The target is a hemerythrin-like domain-containing protein from Thermodesulfobacterium: MPFLEWNDNFLTGIKEIDQQHKKMFNMVNALYEAVRLKVDKKFLINSINTLNNYFETHFKFEEELLERYGYPEIEKHKEEHEGFKRSFKELIDQEEVNFSEVLKHLKNWWVSHLLVHDKKYGNFLAGKINSQ

The starting design is a 94-residue minibinder: DDDDRRVVIDEPSEDGDRRRRLRAEYIEGDDDDDSRVEFDLEVRREDGDEPVRARAVAYMPLSDLSLLPRVARIMYRFMVGAVDMGVGPDFEFV

The predicted pose of the binder on its target:
């Protein structure tokens, strides 16, 4: 059973976003397995930093899309992203990183964010993009 | 013997628009603390553009060699995501 189990409830209906979310699930699941196998700590830290860069790139892509189509709650959505970036950075900047806490935070935040916040903009954007 | 020190994962992407090949090779160091897996990922688009390459290293004691297929699969999933997003095609894990 994967740590993050994908299902169609996570779909926003926007192809590029859905692809990025699925790839993120795969990367987090890979990190989970690496922690379980007790792979060397330098590898785990570098993987977490790479994942952080993935999140920032994803957030920029998403925010630019929402701005382009005039999503009314974009400022609230950006605040959700900024909150995550802060809490994630606090976890990974510790002198000794607690990988179980990192993984728990990733699962709790991303599952909630996709099902609640990203679904909302998917519903908003549904006729706007697909009518093309 | 060489077969248990090398893993190749060669698979199409889910959409079929890319072909991905990861090579993982276990290299026994002079000291076991220097023993490691070297990873080389190549991603080719179906439309014939120049492939993207990424490399990584993970240190692993010889006693864990039997985990190489699992570690290779882990690294494959991770590096594919990073390369597709453009956030680290040339990984240098020390």
């Amino acid at each position: 059973m994967p740590f993050l189990e994908w299902n169609d409830n996570f779909l926003t209906g926007i192809k590029e976003i859905d692809q990025q979310h699925k790839k993120m699930f795969n990367m987090v699941n890979a990190l989970y397995e690496a922690v379980r196998l007790k792979v060397d700590k330098k590898f785990l830290i570098n993987s977490i930093n790479t994942l952080n860069n993935y999140f920032e790139t994803h957030f920029k892509f998403e925010e630019e899309l929402l701005e382009r189509y005039g999503y009314p709650e974009i400022e609230k959505h950006k605040e959700e992203h900024e909150g995550f970036k802060r809490s994630f950075k606090e976890l990974i900047d510790q002198e000794e990183v607690n990988f179980s806490e990192v993984l728990k935070h990733l699962k709790n935040w991303w599952v909630s964010h996709l099902l609640v916040h990203d679904k909302k903009y998917g519903n908003f954007l549904a006729g706007k993009i697909n009518s093309q | 013997d060489d077969d248990d020190r090398r893993v190749v994962i060669d698979e199409p992407s889910e959409d079929g628009d890319r072909r991905r090949r990861l090579r993982a090779e276990y290299i026994e160091g002079d000291d076991d603390d220097d023993s490691r897996v070297e990873f080389d990922l190549e991603v080719r688009r179906e439309d014939g553009d120049e492939p993207v390459r990424a490399r990584a290293v993970a240190y692993m004691p010889l006693s864990d060699l039997s985990l190489l297929p699992r570690v290779a699969r882990i690294m494959y999933r991770f590096m594919v995501g990073a390369v597709d997003m453009g956030v680290g095609p040339d990984f240098e894990f020390v």

The site is a mostly helical face of the target, from Q19 to H58, including a loop at K38, V39 and D40. The binder meets it with a helix carrying R70, I74, F78, D84 and M85, along with nearby loops and strands. All structures and binding outcomes here come from computation, with nothing measured. Every edit is to the binder, and each design is compared with the working design, the best one so far.

In complex with the target, the R77A+D90A variant is predicted to have higher affinity. Helix residue R77 rests on the target's A30, whereas alanine only grazes N26, M27 and A30. In a loop, A90 gains a backbone hydrogen bond to the target's T50. The binder's R70 also finds a salt bridge with the target's E33, while its F91 leaves T50. Shedding two charges near the interface may help, though the edits cannot be separated. This becomes the working design.

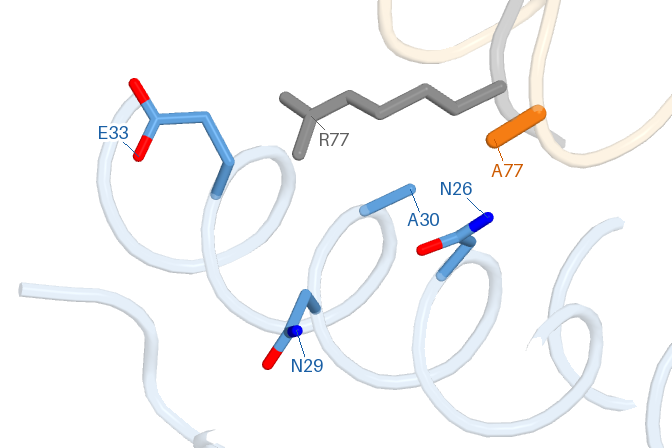
R77A beside target residues N26, N29, A30 and E33, with the old side chain gray, the new one orange and the target's residues blue. Here and below, any dashes link polar atoms that lie close in one sampled model; only those that persist from model to model count as bonds in the text.

If the binder takes on L67F+F78Y, its engagement with the target is expected to be impaired. Helix position 67 only skims the target's L37 with either side chain. F78 sits among the target's M27, A30, L31, S47, T50 and L51. Tyrosine hydrogen-bonds to S47 and the L31 backbone and reaches F43, but loses its packing against L31, T50 and L51. The new bonds may not repay burying a hydroxyl. Neither edit is kept.

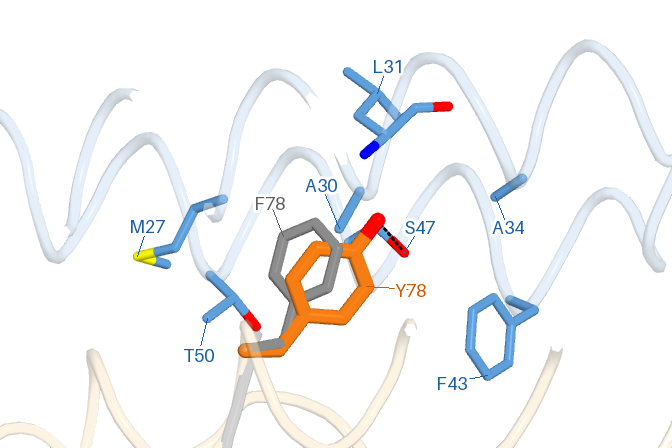
F78Y with target residues M27, A30, L31, A34, F43, S47 and T50.

Relative to the working design, D64M+G88P makes a better predicted binder. Loop residue D64 has no lasting contact, but methionine lies against the target's V39, and the binder's L67 settles onto the target's L37. A nonpolar side chain plausibly suits this hydrophobic patch. Position 88 makes no stable contact either way, though proline may stiffen its loop. Both edits join the working design.

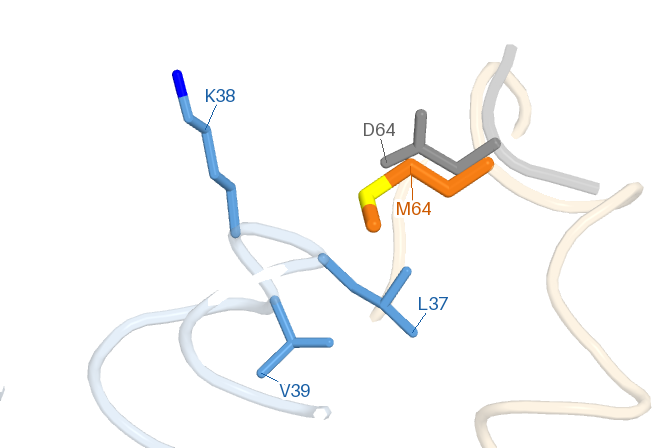
D64M with target residues L37, K38 and V39.

If the binder undergoes E14D+L67R, the modelled complex forms about as readily. Shortening loop residue 14 removes only a glancing contact with the target's K22. R67 still leans on the target's L37, probably using the nonpolar stem of its side chain. The working design is unchanged.

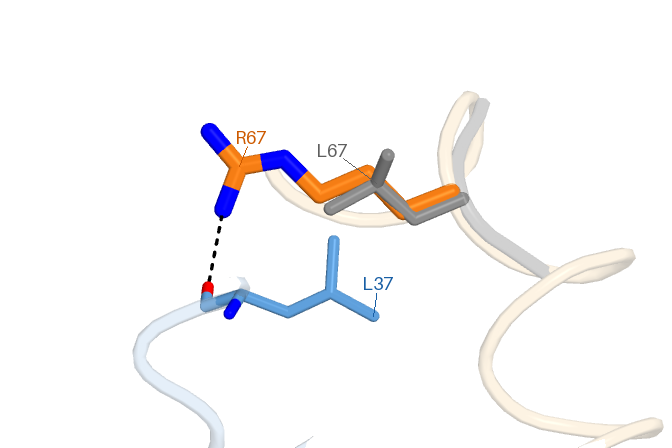
L67R with target residue L37.

The predicted consequence of D15E+M85G is greatly weakened binding. Loop residue 15 keeps its hydrogen bond to the target's Q19 and adds some packing. On the helix, M85 spans the target's Q20, Y54, T57 and H58, while glycine merely brushes Y54 and T57. Emptying that space, with a residue that also destabilizes helices, is the likelier cause. The pair is dropped.

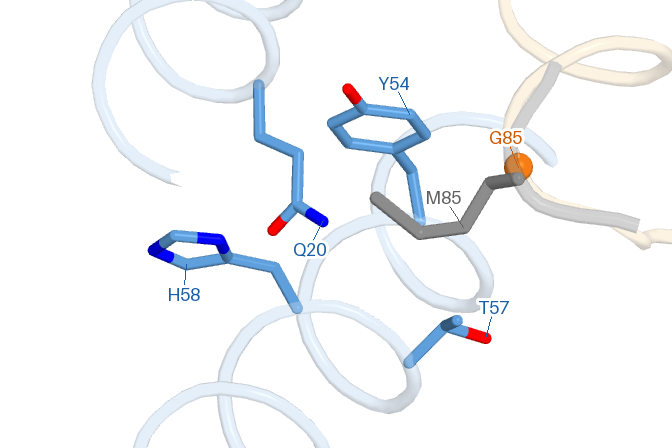
M85G with target residues Q20, Y54, T57 and H58.

Here's the takeaway for I74A+F91L: predicted binding deteriorates sharply. Helix residue I74 covers the target's A30, E33, A34 and F43, and alanine retains only the first two. In the loop, leucine loses F91's contact with the target's N46. The binder's F78 also slips off the target's L31. Both edits remove nonpolar bulk, so either could be responsible, and neither is kept.

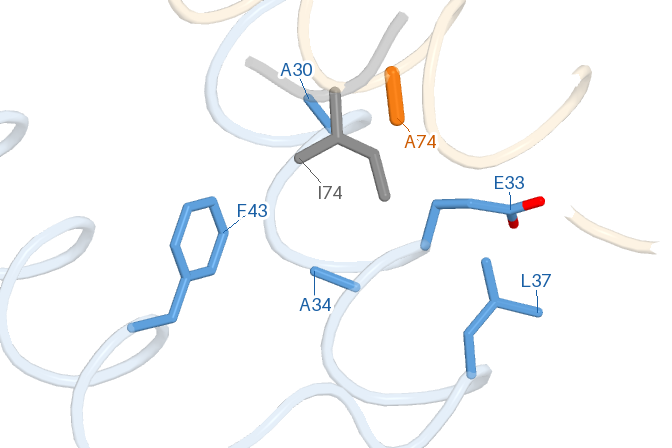
I74A with target residues A30, E33, A34, L37 and F43.

The I74M+A90M variant has much lower predicted affinity. M74 holds the target's A30, E33 and A34 but misses F43. A90 has no steady contact in the working design, and M90 adds packing against the target's N46 and T50, plus a backbone hydrogen bond to T50. Added contacts evidently guarantee nothing, and the lost hold on F43 may matter more. The working design stands.

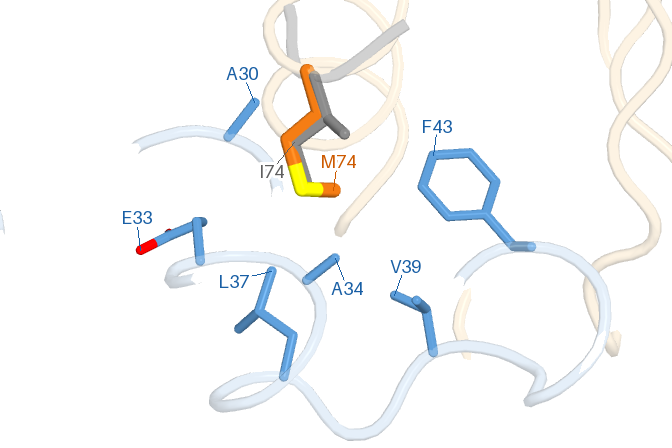
I74M with target residues A30, E33, A34, L37, V39 and F43.

With A58W+P89E, engagement with the target is predicted to be severely impaired. The binder's A58, on a strand, touches the target's F43, and tryptophan extends to V39 as well. Loop position 89 has no stable contact before or after. The contacts do not explain the drop, though crowding or a loosened loop might. Both edits are discarded.

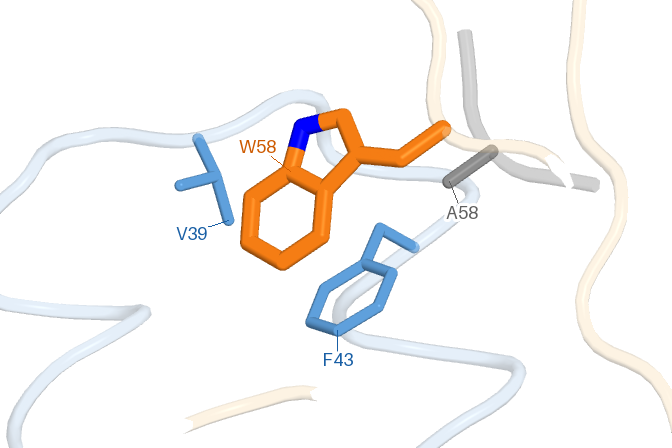
A58W with target residues V39 and F43.

G81V+A82S makes a poorer predicted binder than the working design. On the helix, G81 lightly touches the target's M27 and Y54, while valine presses against both and K23. S82 loses alanine's faint contact with the target's T50. The binder's V87 and P88 gain contacts, but its M85 loses the target's T57 and H58, suggesting that the added bulk displaces a useful neighbor. The pair is not kept.

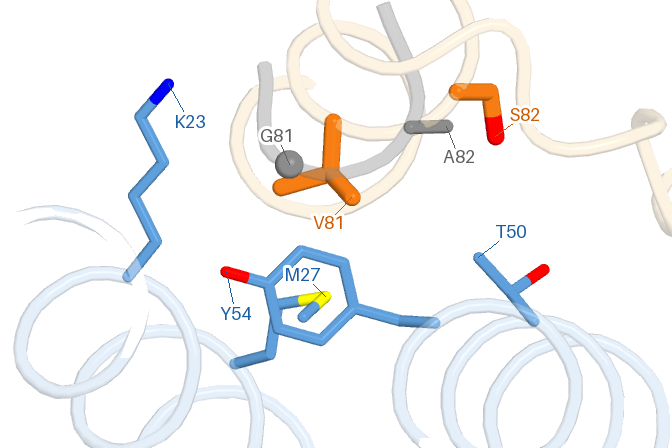
G81V+A82S with target residues K23, M27, T50 and Y54.

After E14D+M85A, the complex is expected to form less readily. A85 keeps the target's Y54 and T57 but cannot reach Q20 or H58. E14D again gives up its light touch on the target's K22. Since that edit appeared earlier in a neutral pair, the shortened side chain at 85 is the probable cause. The working design stays.

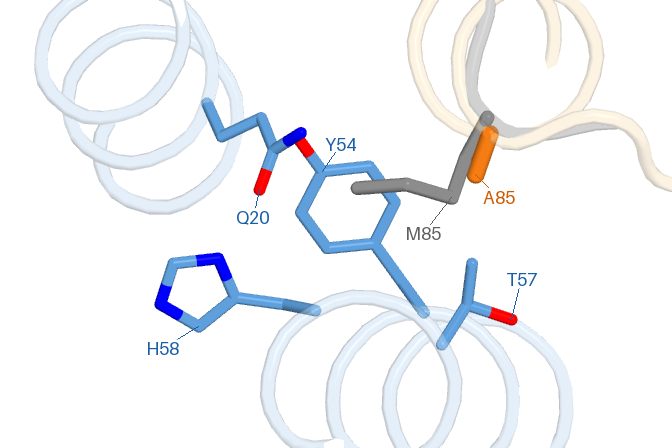
M85A with target residues Q20, Y54, T57 and H58.

The computed consequence of Y59Q+I74V is roughly preserved binding. Strand position 59 remains peripheral, with glutamine grazing the target's K42 as well as D40. V74 gives up the target's A34 but keeps A30, E33 and F43. Unlike alanine and methionine, valine shares isoleucine's branching and its contact with F43, which may explain the tolerance. Neither edit is carried forward.

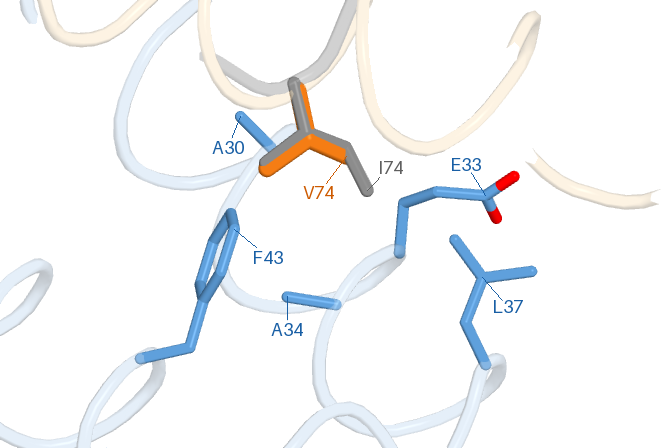
I74V with target residues A30, E33, A34, L37 and F43.

The takeaway for M75L+M85Q is that modelled binding deteriorates badly. Helix position 75 stays against the target's F43. Q85 hydrogen-bonds to the target's Q20 and still touches Y54 and T57, but loses H58. A polar amide seems a poor substitute for methionine here, although L75 may contribute too. The pair is set aside.

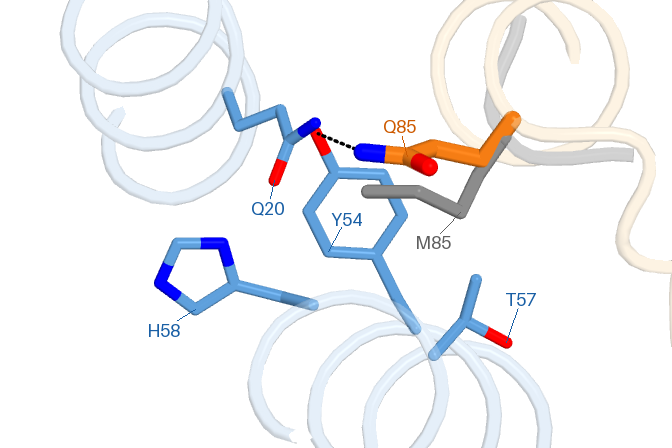
M85Q with target residues Q20, Y54, T57 and H58.

A77I+M85I is predicted to be about neutral for affinity. I77 firms up alanine's light contacts with the target's N26, M27 and A30. I85 retains all of methionine's partners, the target's Q20, Y54, T57 and H58. This suggests that position 85 needs nonpolar bulk more than methionine itself. The working design remains as it is.

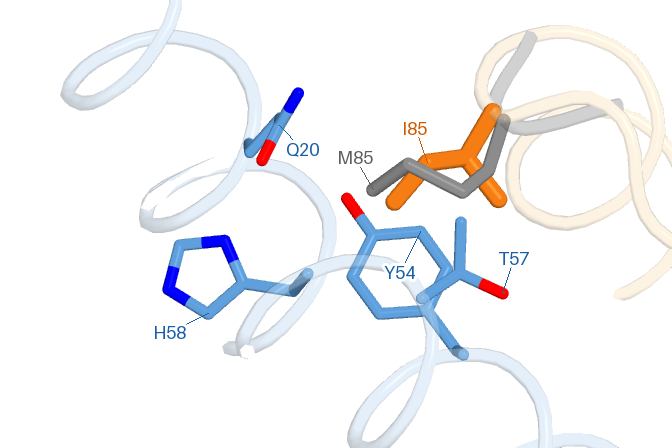
M85I with target residues Q20, Y54, T57 and H58.

If the binder takes on M64Q+R70H, its predicted engagement is impaired. Q64 trades packing against the target's V39 for hydrogen bonds to the backbone of K38 and D40. H70 still touches the target's L37 but loses the E33 salt bridge, and the binder's L67 comes off L37. These losses undo contacts gained in the working design and apparently outweigh the new bonds. Neither edit is kept.

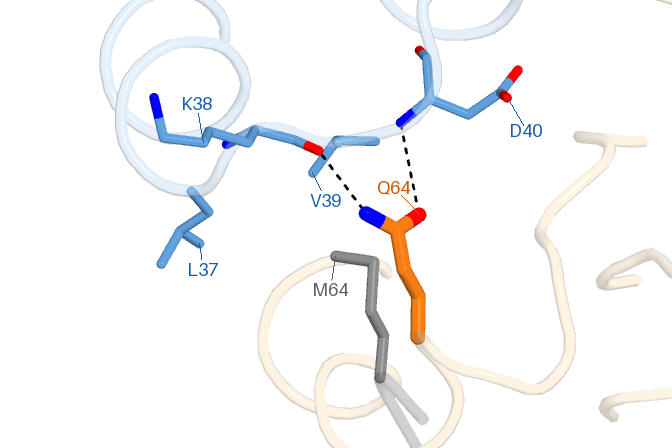
M64Q with target residues L37, K38, V39 and D40.

Against the working design, F78H+D84K gives a far poorer predicted binder. The model cannot place it reliably on the target, so its new contacts are unknown. Histidine brings polarity to F78's largely nonpolar pocket, and lysine puts a positive charge where helix residue D84 pairs with the target's K23. Either could disrupt docking, and both are dropped.

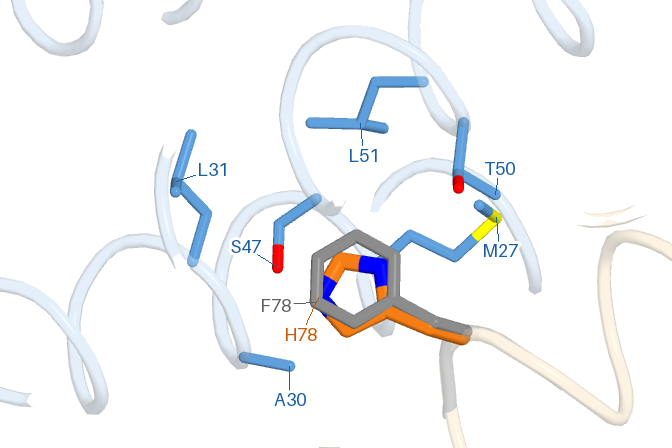
F78H with target residues M27, A30, L31, S47, T50 and L51.

If the binder undergoes A77D+A90R, the complex is predicted to form far less readily. Like alanine, D77 just skims the target's N26, M27 and A30, and position 90 still lacks a lasting contact. The contacts offer no explanation, but both edits restore charge, and aspartate may be costly beside nonpolar M27 and A30. Both alanines stay.

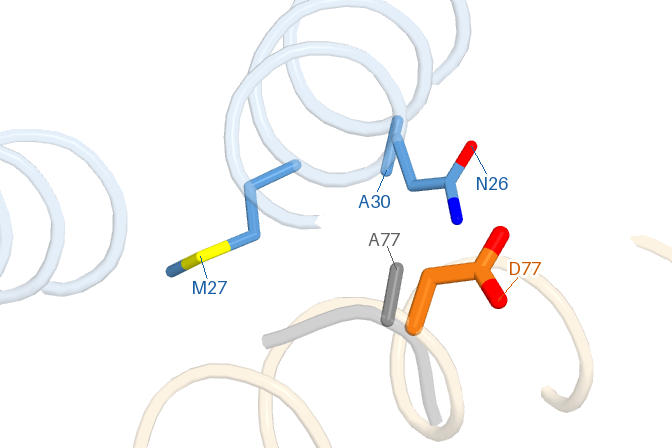
A77D with target residues N26, M27 and A30.

The expected consequence of D84S+P88N is largely preserved binding. S84 still touches the target's K23 but forms no salt bridge, and the binder's V80 moves against that lysine. N88 grazes the target's N53, where proline makes no steady contact. The salt bridge thus seems dispensable in this setting. The working design is retained.

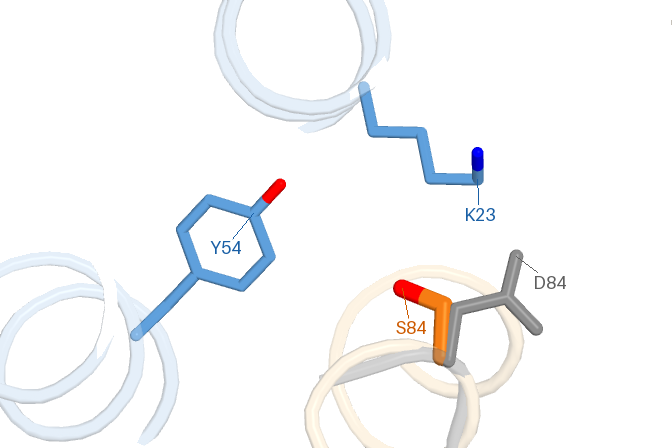
D84S with target residues K23 and Y54.

For F78W+D84E, the takeaway is that predicted binding deteriorates steeply. E84 preserves the salt bridge to the target's K23. W78 keeps the target's M27, A30, L31 and S47 but loses T50, as tyrosine does. The larger ring probably fits this pocket poorly, although the edit is not tested alone. The pair is discarded.

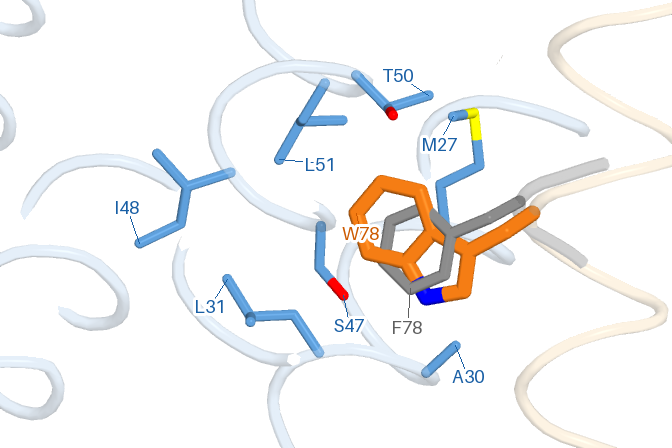
F78W with target residues M27, A30, L31, S47, I48, T50 and L51.

The best design overall carries D64M+R77A+G88P+D90A. It has a confidently modelled interface and is predicted to bind far better than the starting design: DDDDRRVVIDEPSEDGDRRRRLRAEYIEGDDDDDSRVEFDLEVRREDGDEPVRARAVAYMPLSMLSLLPRVARIMYAFMVGAVDMGVPPAFEFV

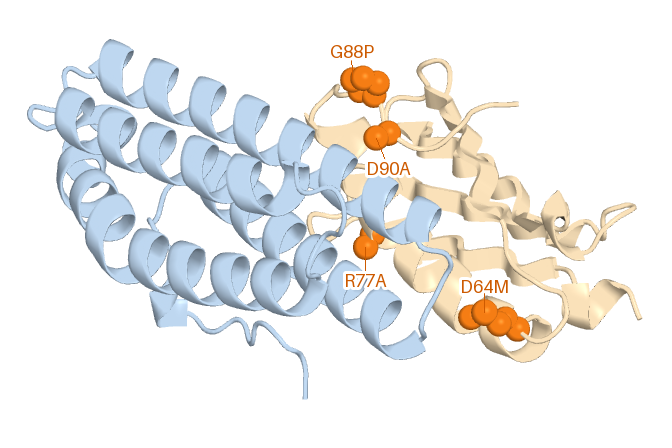
The whole final complex, with the target pale blue, the binder pale orange and side chains that differ from the start as orange spheres.

The predictions favor a binder helix with closely fitted nonpolar side chains at three positions. At 78 they favor phenylalanine, among the target's M27, A30, L31, S47 and T50. At 74 they favor isoleucine or valine, reaching the target's F43. At 85 they favor methionine or isoleucine, spanning the target's Q20, Y54, T57 and H58. Around this core, the favored design sets M64 against the target's V39, pairs R70 with the target's E33, and leaves 77 and 90 uncharged. Binder positions 14, 59, 67, 84 and 88 each accept at least one alternative.

Because the edits come in pairs, individual assignments remain inferences. Even so, the predictions argue against larger or more polar rings at 78, alanine or methionine at 74, small or polar residues at 85, and added bulk at 58 or 81. On this target, they repeatedly favor keeping well-fitted nonpolar packing over trading it for a new hydrogen bond.